# Mutating a minibinder against an EssD-like domain

The target is a Type VII secretion system protein EssD-like domain-containing protein from Gammaproteobacteria.

Target sequence: MTKASKGTPEYKILNEPPPNSQVKLSNGTEFKTNSSGYVDEITYSPSLDKGVRDARQTAVGKEGLPTDVGGHIQGCQLGGTCDRFNLFPQDGNFNNSAYKRWETEIKKGLNNGDQVGAVTVRFSRTDPVSARPDSLVIDYSINGIKMRKSFRNEAGQ

Starting binder sequence: MEIEWRPLPGAIERAFAPFLDGEHAGKIKEAIRLLKEAFSTDDKERRKELKRKAMEVMKEIGVKDAKDYAEKINPKYAERAYELEFYFL

Predicted starting complex, target first:
């Protein structure tokens, strides 16, 4: 599956998503946006393919608090890209600790040959015009067992 | 990569709502109807044709594109013009 090329309508949709919309990608990823064009819900299939890290992460980190980074929704270690739809201003400690631990658990499942189902992430924003979500809930499954993780976008988890 | 997107229910109407209290309300309602039909079909060619027709209706009221409408005719609602641009892509 190929990445959308700069200058195409596809690239614009993935990097400047339409507000109040549902977007479906041919790889099965789908997301919904709020009135400001920020992703409120996304479903993806994690993979062991190498994801992408680039300068778009820095730009997204600057949209949030001084301690934020541009966090992947679908992590780089799970095949996630750096298109804007897949990034959010994320507390740096949360990114490097609790969220990374969950991503590593998913990656271990894939490496072990577990059946890891589609992952759905739902964000909560007290201020819908803010790029920075307050919290997120993740629904996923491993070998048919449904699981849910909840995180606050904060340090110390 | 193939991408399909569509507005969520009610989004088109909400995006155009600020423009419905003026002299162009009839034309704007016609554009809304065309766009709603465009996003309710799975036929990509019919969708393109309906979007084209919707833009022609907007041009009848002197608009060159959705951004032009917000900036020149009704600048009070410029943020919603941003949303309008996506409907014609």
């Amino acid at each position: 599956m190929t990445k959308a090329s700069k200058g195409t309508p596809e690239y614009k949709i993935l990097n400047e998503p339409p507000p109040n919309s549902q977007v479906k990608l041919s790889n099965g990823t789908e997301f919904k946006t709020n009135s400001s064009g920020y992703v409120d819900e996304i479903t993806y299939s994690p993979s062991l393919d190498k994801g992408v890290r680039d300068a778009r992460q820095t730009a997204v980190g600057k949209e949030g608090l001084p301690t934020d980074v541009g966090g992947h929704i679908q992590g780089c270690q799970l095949g996630g890209t750096c298109d804007r739809f897949n990034l959010f201003p994320q507390d740096g400690n949360f990114n490097n600790s609790a969220y990374k631990r969950w991503e590593t658990e998913i990656k271990k499942g894939l490496n072990n040959g577990d059946q890891v189902g589609a992952v759905t992430v739902r964000f909560s924003r007290t201020d819908p015009v803010s790029a920075r979500p307050d919290s997120l809930v993740i629904d996923y499954s491993i070998n048919g067992i449904k699981m849910r993780k909840s995180f606050r976008n904060e340090a110390g988890q | 990569m193939e991408i399909e997107w569509r507005p969520l229910p009610g989004a088109i109407e909400r995006a155009f709502a600020p423009f419905l209290d003026g002299e162009h309300a009839g034309k704007i309602k016609e554009a809304i109807r065309l766009l709603k039909e465009a996003f309710s079909t799975d036929d990509k060619e019919r969708r393109k044709e309906l979007k084209r027709k919707a833009m022609e209706v907007m041009k009848e009221i002197g608009v060159k594109d959705a951004k032009d409408y917000a900036e020149k005719i009704n600048p009070k609602y410029a943020e919603r013009a941003y949303e309008l641009e996506f409907y014609f892509l």

All structures here are predicted, and each reported effect comes from a computed assessment of the interface rather than a measurement.

## 1. M55L

Met55 lies in the binder's third helix and has no steady contact with the target. The calculation is essentially indifferent to M55L, so the starting design remains the running best. Leu55 also stays clear of the target, and a swap between similar hydrophobic residues away from the interface probably has little to alter.

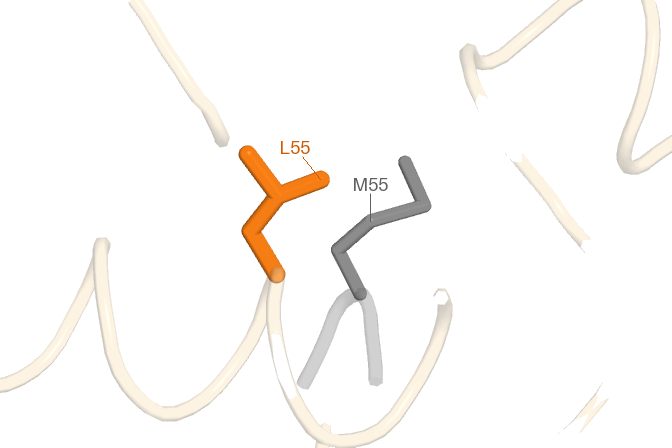
M55L, with no target residue near enough to appear, in the close-up colours of gray for the old side chain, orange for the new and blue for the target. Dashes in these pictures mark polar contacts in a single prediction; the text counts only contacts that most of the models share.

## 2. P7S

The binder's Pro7, in its first strand, only grazes the target's Asn20 and Ser21. P7S is strongly disfavored by the calculation, and the candidate cannot be placed reliably on the target. So little contact hardly explains the loss. Proline restricts backbone rotation, and here it may hold the neighbouring residues in position to pair with the target.

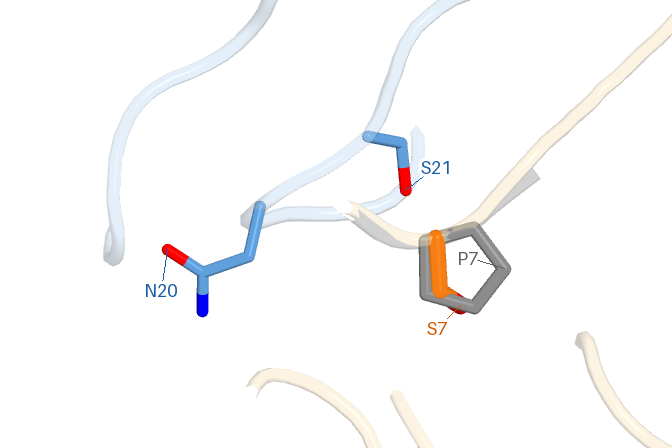
P7S beside the target's Asn20 and Ser21.

## 3. E4G/P7V/F86P

The binder's Glu4 forms a backbone hydrogen bond with the backbone of the target's Lys24, and Pro7 brushes Asn20 and Ser21. Phe86, in the binder's fifth helix, rests against the target's Lys12, Pro17, Pro18 and Pro19.

The calculation strongly disfavors this candidate and finds no dependable binding arrangement. Any of the mutations could contribute: glycine loosens strands, valine lacks proline's ring constraint, and proline disrupts helices.

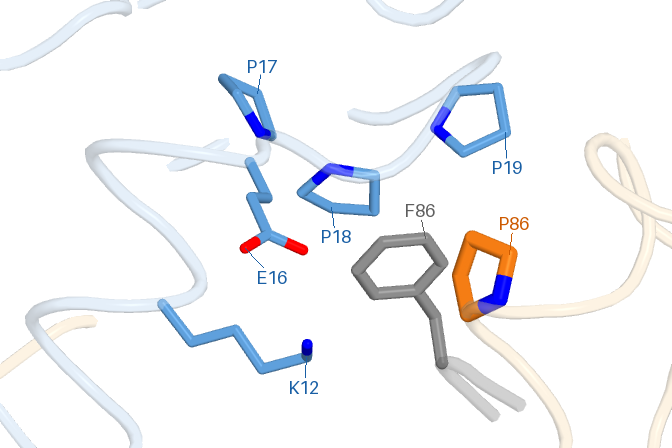
F86P with the target's Lys12 and Glu16 through Pro19.

## 4. P7Y

This mutation puts a large aromatic residue in place of the binder's Pro7, which lightly touches the target's Asn20 and Ser21. P7Y is heavily disfavored, and the modelled placement is again uncertain. Small serine and bulky tyrosine fare alike, which suggests that the loss of proline matters more than the size of its replacement.

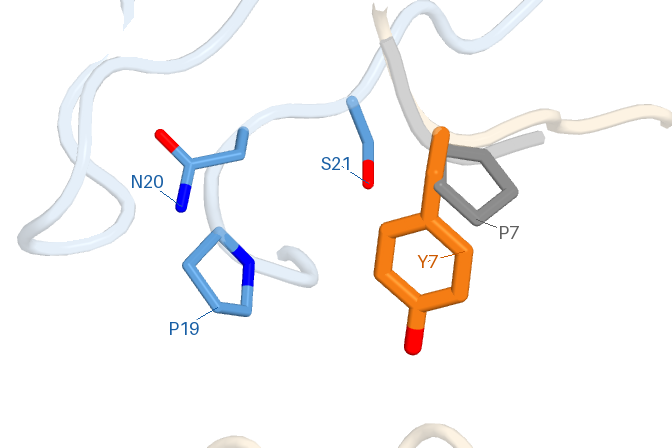
P7Y next to the target's Pro19, Asn20 and Ser21.

## 5. I3E/W5L/L8T

The binder's Ile3 packs against the target's helical Glu10, Ile13 and Leu14, while Trp5 covers Ile13, Pro18, Ser21 and Val23. Just past the strand, the binder's Leu8 lies on the target's Asn20 and Ser21 and shares a backbone hydrogen bond with Asn20.

The set is strongly disfavored by the calculation, leaving no trustworthy model of the complex. Together the mutations shrink the hydrophobic face of this segment and put a charge near the target's Glu10. That is a plausible cause, though their separate shares are unknown.

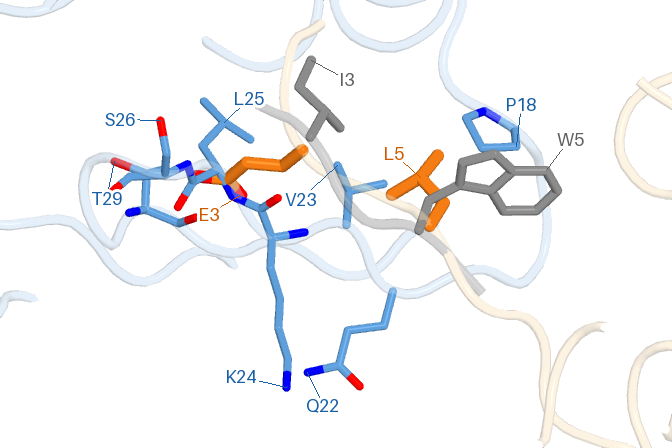
W5L and I3E, laid onto the earlier design's pose, with target residues including Pro18, Val23 and Leu25.

## 6. R6Y/A11S/E83A

The binder's Arg6 pairs backbone to backbone with the target's Gln22. Ala11, in the first helix, just reaches the target's Asn20, and Glu83, in the fifth, leans on Pro19.

The calculation neither favors nor disfavors this candidate, and the starting design stays the running best. Tyr6 keeps the backbone bond and Ala83 still meets Pro19. Ser11 settles against Asn20, while the binder's Leu89 leaves the target's Lys12. The changes may each be minor, or they may cancel.

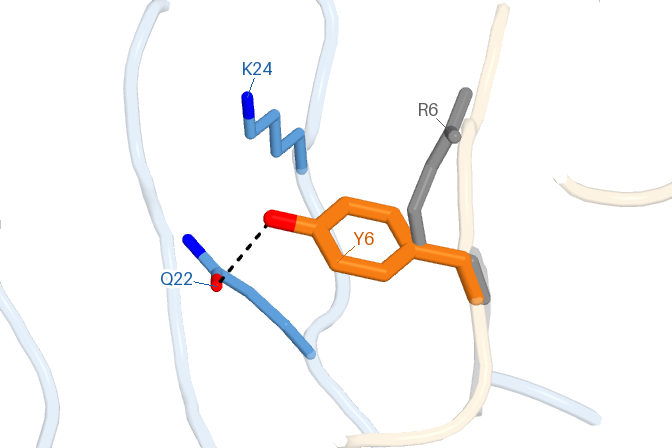
R6Y with the target's Gln22 and Lys24.

## 7. A25P/E79A/F86H

Neither Ala25, in the binder's second helix, nor Glu79, in a loop, touches the target consistently. The binder's Phe86 lies against the target's Lys12 and Pro17 through Pro19.

This candidate is favored by the calculation and becomes the running best, carrying all three mutations forward. His86 packs against Pro17 and Pro18 and hydrogen bonds to the backbone of the target's Glu16. The binder's Met1 also reaches the target's Met1, while Pro25 and Ala79 make no steady contact.

Histidine offers a flat ring with polar nitrogens, which may suit a loop presenting both proline rings and exposed backbone. It cannot take sole credit, since the other mutations could act through the binder's shape or charge.

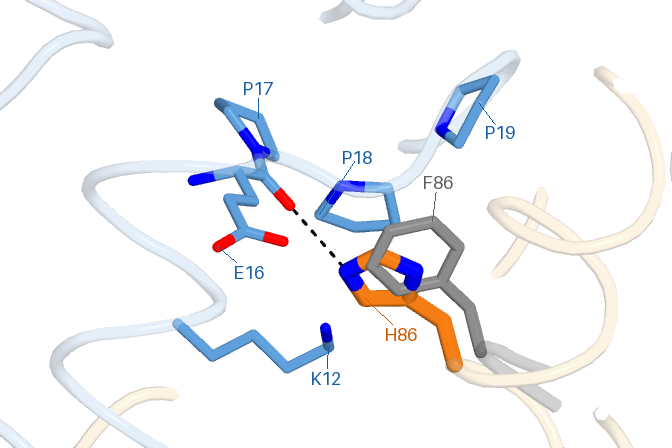
F86H against the target's Lys12 and Glu16 through Pro19.

## 8. E2L/R6A/L89E

The backbone of the binder's Glu2 hydrogen bonds with the target's Ser26, and that of Arg6 with Gln22. The binder's terminal Leu89 rests on the target's Lys12.

The calculation disfavors the combination. Leu2 and Ala6 preserve the backbone pairing, Leu2 touches the target's Thr2, and Glu89 forms a salt bridge with Lys12. However, the binder's Met1 loses the target's Met1 and Leu25, and the binder's Tyr82 loses a hydrogen bond to the Pro17 backbone. An exposed salt bridge competes with water and may be too weak to offset these losses.

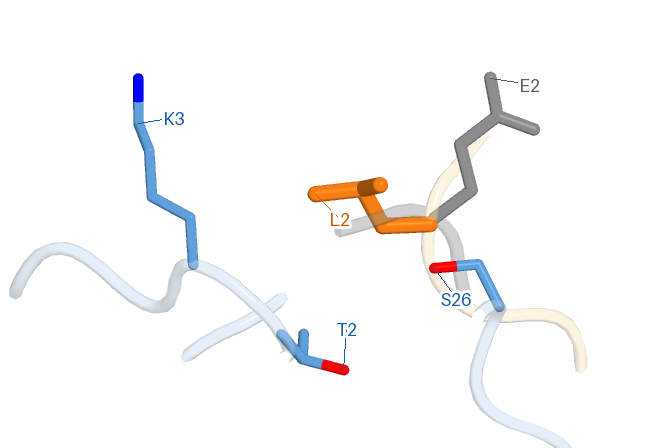
E2L near the target's Thr2, Lys3 and Ser26.

## 9. M1E/Y82I/L89V

The binder's Met1 packs against the target's Met1, Thr2 and Leu25. Tyr82, in the fifth helix, hydrogen bonds to the target's backbone at Glu16 and Pro17 and touches Glu16 and Pro19. The binder's Leu89 contacts Lys12.

These mutations are disfavored by the calculation. Glu1 trades its packing for a hydrogen bond to the target's Ser26, and Glu2 loses one of its own to that residue. Neither Ile82 nor Val89 keeps a steady contact, so reduced packing at both ends of the binder is a likely explanation.

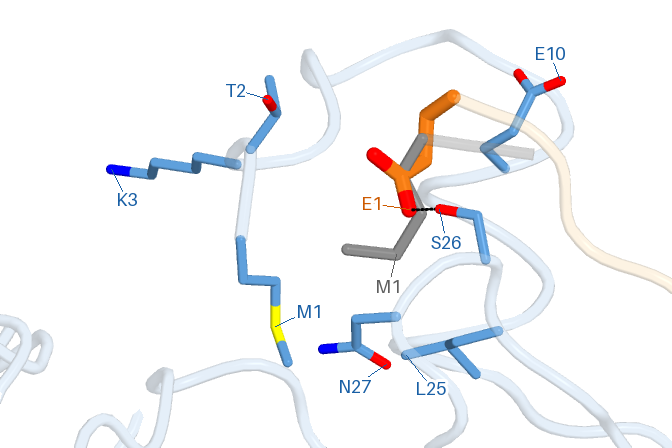
M1E among target residues including Met1, Thr2, Leu25 and Ser26.

## 10. R6I

The binder's Arg6 engages the target through its backbone bond with Gln22. On its own, R6I is disfavored. Ile6 retains the bond, but the binder's Met1 slips off the target's Met1 and the binder's Glu83 loses a hydrogen bond to the target's Asn20.

Isoleucine usually suits strands, and tyrosine was tolerated here alongside other mutations, so the local contacts offer no clear explanation. A small shift of the whole binder is possible.

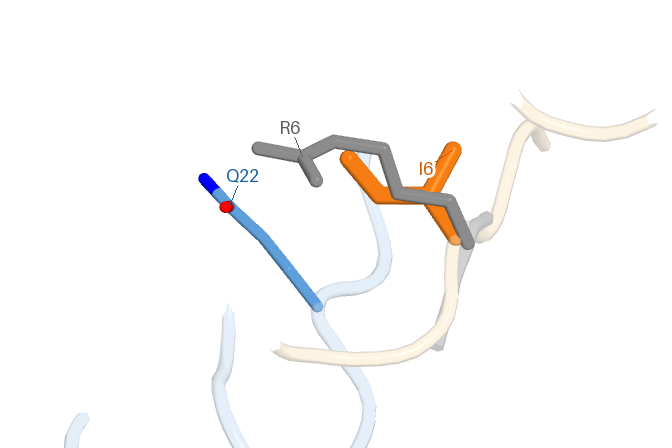
R6I opposite the target's Gln22.

## 11. W5M/A31I/Y82K

The binder's Trp5 spans the target's Ile13, Pro18, Ser21 and Val23, and Tyr82 bonds to the backbone at Glu16 and Pro17. Ala31, in the binder's second helix, has no steady target contact.

The calculation disfavors this candidate. Met5 keeps its contacts except Ile13, Lys82 keeps its packing and the Pro17 bond but drops the Glu16 bond, and Ile31 remains out of contact. The binder's Met1, Glu2 and Leu89 also lose interactions. Flexible chains may fit these surfaces less firmly than aromatic rings, although no single mutation can be blamed.

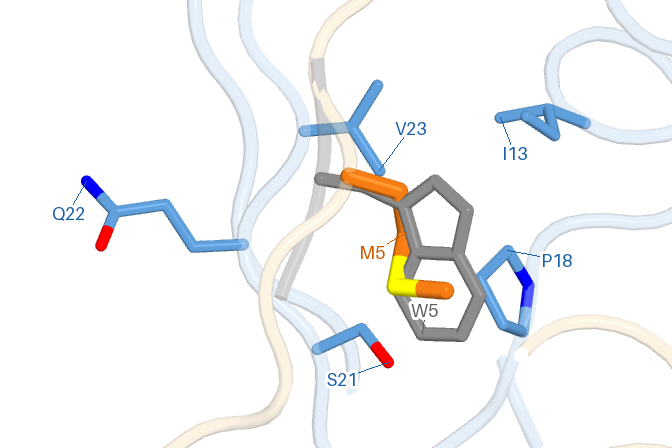
W5M with the target's Ile13, Pro18 and Ser21 through Val23.

## 12. I3H/E4L/Y82K

The binder's Ile3 sits on the target's Glu10, Ile13 and Leu14, Glu4 pairs with the Lys24 backbone, and Tyr82 lies along Glu16, Pro17 and Pro19.

Together the mutations are disfavored by the calculation. His3 touches Glu10 and Leu25 but leaves Ile13 and Leu14. Leu4 maintains the pairing, Lys82 has no lasting contact, and the binder's Met1 loses the target's Met1 and Leu25. A polar ring probably suits the hydrophobic patch less well than isoleucine, though the other losses may matter too.

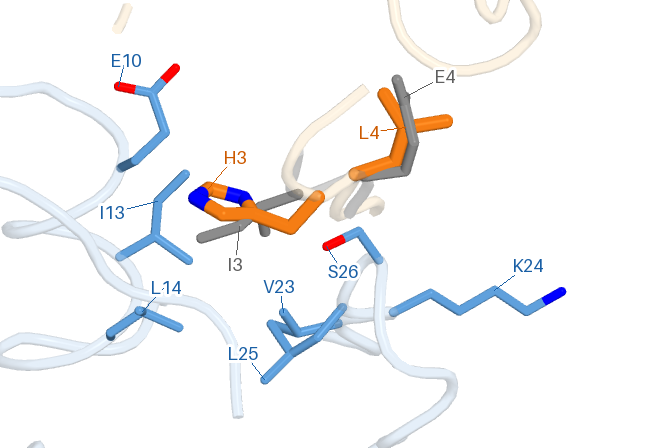
I3H and E4L with target residues including Glu10, Ile13, Leu14 and Lys24.

## 13. E83L

In the running best, the binder's Glu83 touches the target's Pro19 and hydrogen bonds to Asn20. The calculation favors E83L, and this candidate becomes the running best.

Leu83 packs against the target's Glu16 and Pro19. The binder's Arg80 gains a hydrogen bond to the target's Ser36 backbone and packs on Tyr38, while the binder's Ala11 meets Asn20. In exchange, Tyr82 loses its bonds to the target's backbone and Trp5 leaves the target's Ile13.

Leucine probably covers the proline ring better while removing a negative charge near Glu16. The earlier candidate with Ala83 brought no gain, hinting that bulk also matters, though it carried other mutations.

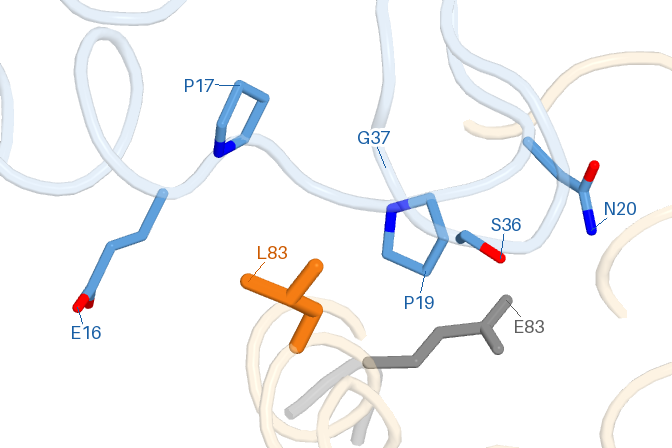
E83L with target residues including Glu16, Pro19 and Asn20.

## 14. R80Q

From a binder loop, Arg80 now hydrogen bonds to the target's Ser36 backbone and packs against Ser36 and Tyr38. R80Q is disfavored by the calculation. Gln80 only skims the target's Ser35 and Val129, and the binder's Tyr87 loses its bond to the Pro19 backbone. New contacts from the binder's Ile3 to Leu25 and Trp5 to Ile13 do not compensate. Arginine's length and flat, hydrogen-donating tip seem better suited to reaching this target loop.

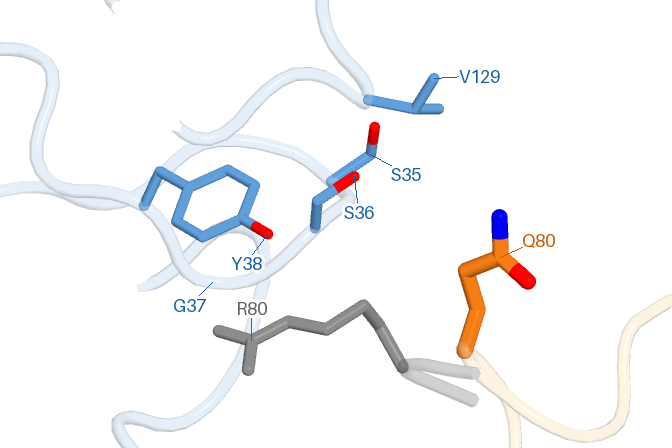
R80Q near the target's Ser35 through Tyr38 and Val129.

## 15. L83K

The binder's Leu83 rests on the target's Glu16 and Pro19. The calculation strongly disfavors L83K. Lys83 still touches Pro19, but bonds to the Ser36 backbone and forms no salt bridge with Glu16. The binder's Arg80 loses its bond to Ser36, and Leu84 and Tyr87 lose their interactions with Pro19, although Trp5 regains Ile13.

Lysine may compete with Arg80 and unsettle the helix's fit. Leucine outperforms side chains of either charge here, pointing to a nonpolar site.

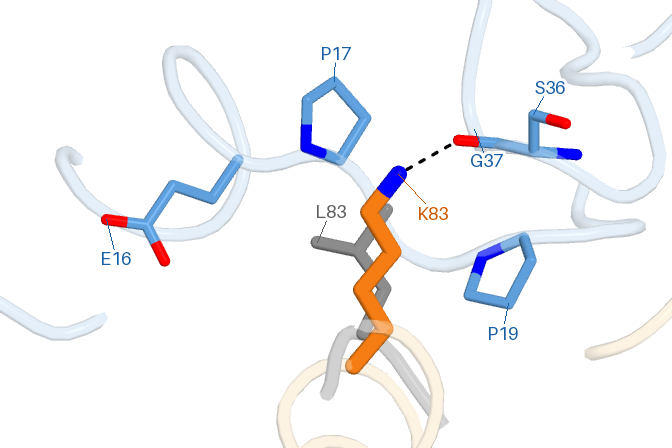
L83K with target residues including Glu16, Pro19 and Ser36.

## 16. P7Y

This mutation is now made in the running best, where the binder's Pro7 still only brushes the target's Asn20 and Ser21. Once more, P7Y is strongly disfavored by the calculation.

This time the complex can be examined, and Tyr7 makes only glancing contact with Pro19, Asn20 and Ser21. The binder's Trp5 regains the target's Ile13, but His86 loses Lys12, Ile13 and its bond to Glu16. These distant changes fit the idea that proline helps orient the binder.

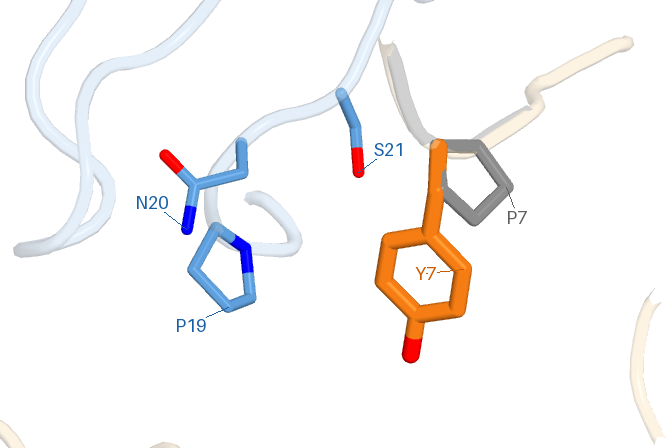
P7Y alongside the target's Pro19, Asn20 and Ser21.

## 17. E4K

The binder's Glu4 pairs through its backbone with the target's Lys24. E4K leaves the calculation about unchanged, and the running best stands. Lys4 makes the same backbone bond. Tolerance of a charge reversal beside a target lysine suggests that this position contributes mainly through its main chain.

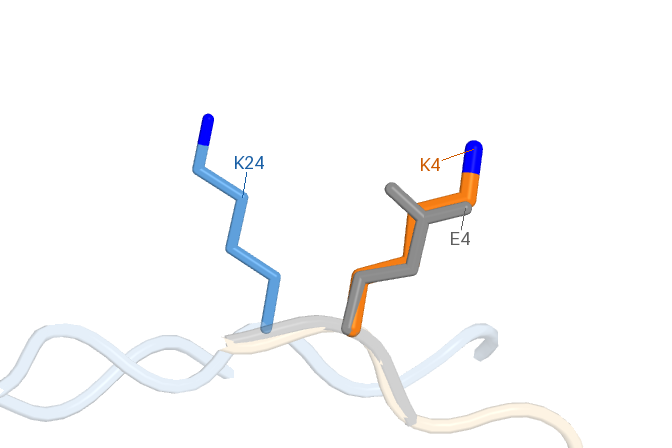
E4K opposite the target's Lys24.

## What the predictions favor

The best design overall is candidate 13, carrying A25P/E79A/E83L/F86H. The calculation strongly favors it over the start and models its interface with confidence.

Final binder sequence: MEIEWRPLPGAIERAFAPFLDGEHPGKIKEAIRLLKEAFSTDDKERRKELKRKAMEVMKEIGVKDAKDYAEKINPKYAARAYLLEHYFL

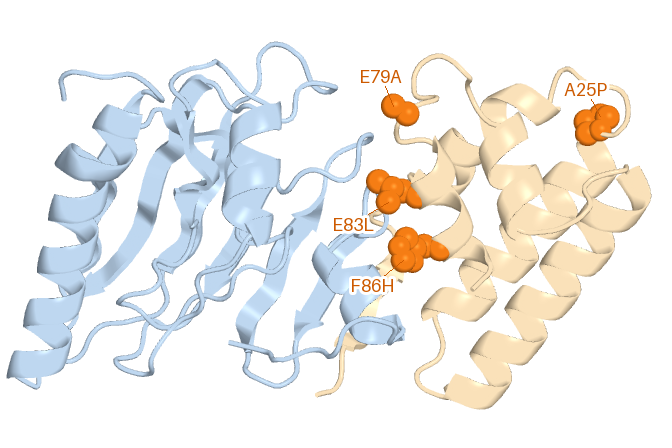
The whole final complex, with the target in pale blue, the binder in pale orange and side chains that differ from the start as orange spheres.

The predictions favor a binder whose N-terminal segment pairs with the target's strand, joining the backbones of Glu2, Glu4, Arg6 and Leu8 to the target's Ser26, Lys24, Gln22 and Asn20. Position 4 accepts either charge, while position 6 is less freely changed. Pro7 is worth keeping despite its slight contact.

Large hydrophobic residues at binder positions 1, 3, 5 and 8 cover the adjoining target surface, including Ile13, Leu14, Pro18, Val23 and Leu25. Candidates making these smaller or more polar are disfavored, though each carries several mutations.

At the target's loop from Glu16 to Pro19, the predictions favor a nonpolar leucine at binder position 83 and a long arginine at 80 that reaches Ser36 and Tyr38. His86, introduced with other mutations, combines ring packing with a hydrogen bond to the target's backbone. In the final model, the binder's Leu84 and Tyr87 also engage Pro19, and Glu85 forms a salt bridge with the target's Lys12. The main things to avoid are replacing Pro7, charging position 83, shortening Arg80 and giving up hydrophobic packing for an isolated polar contact.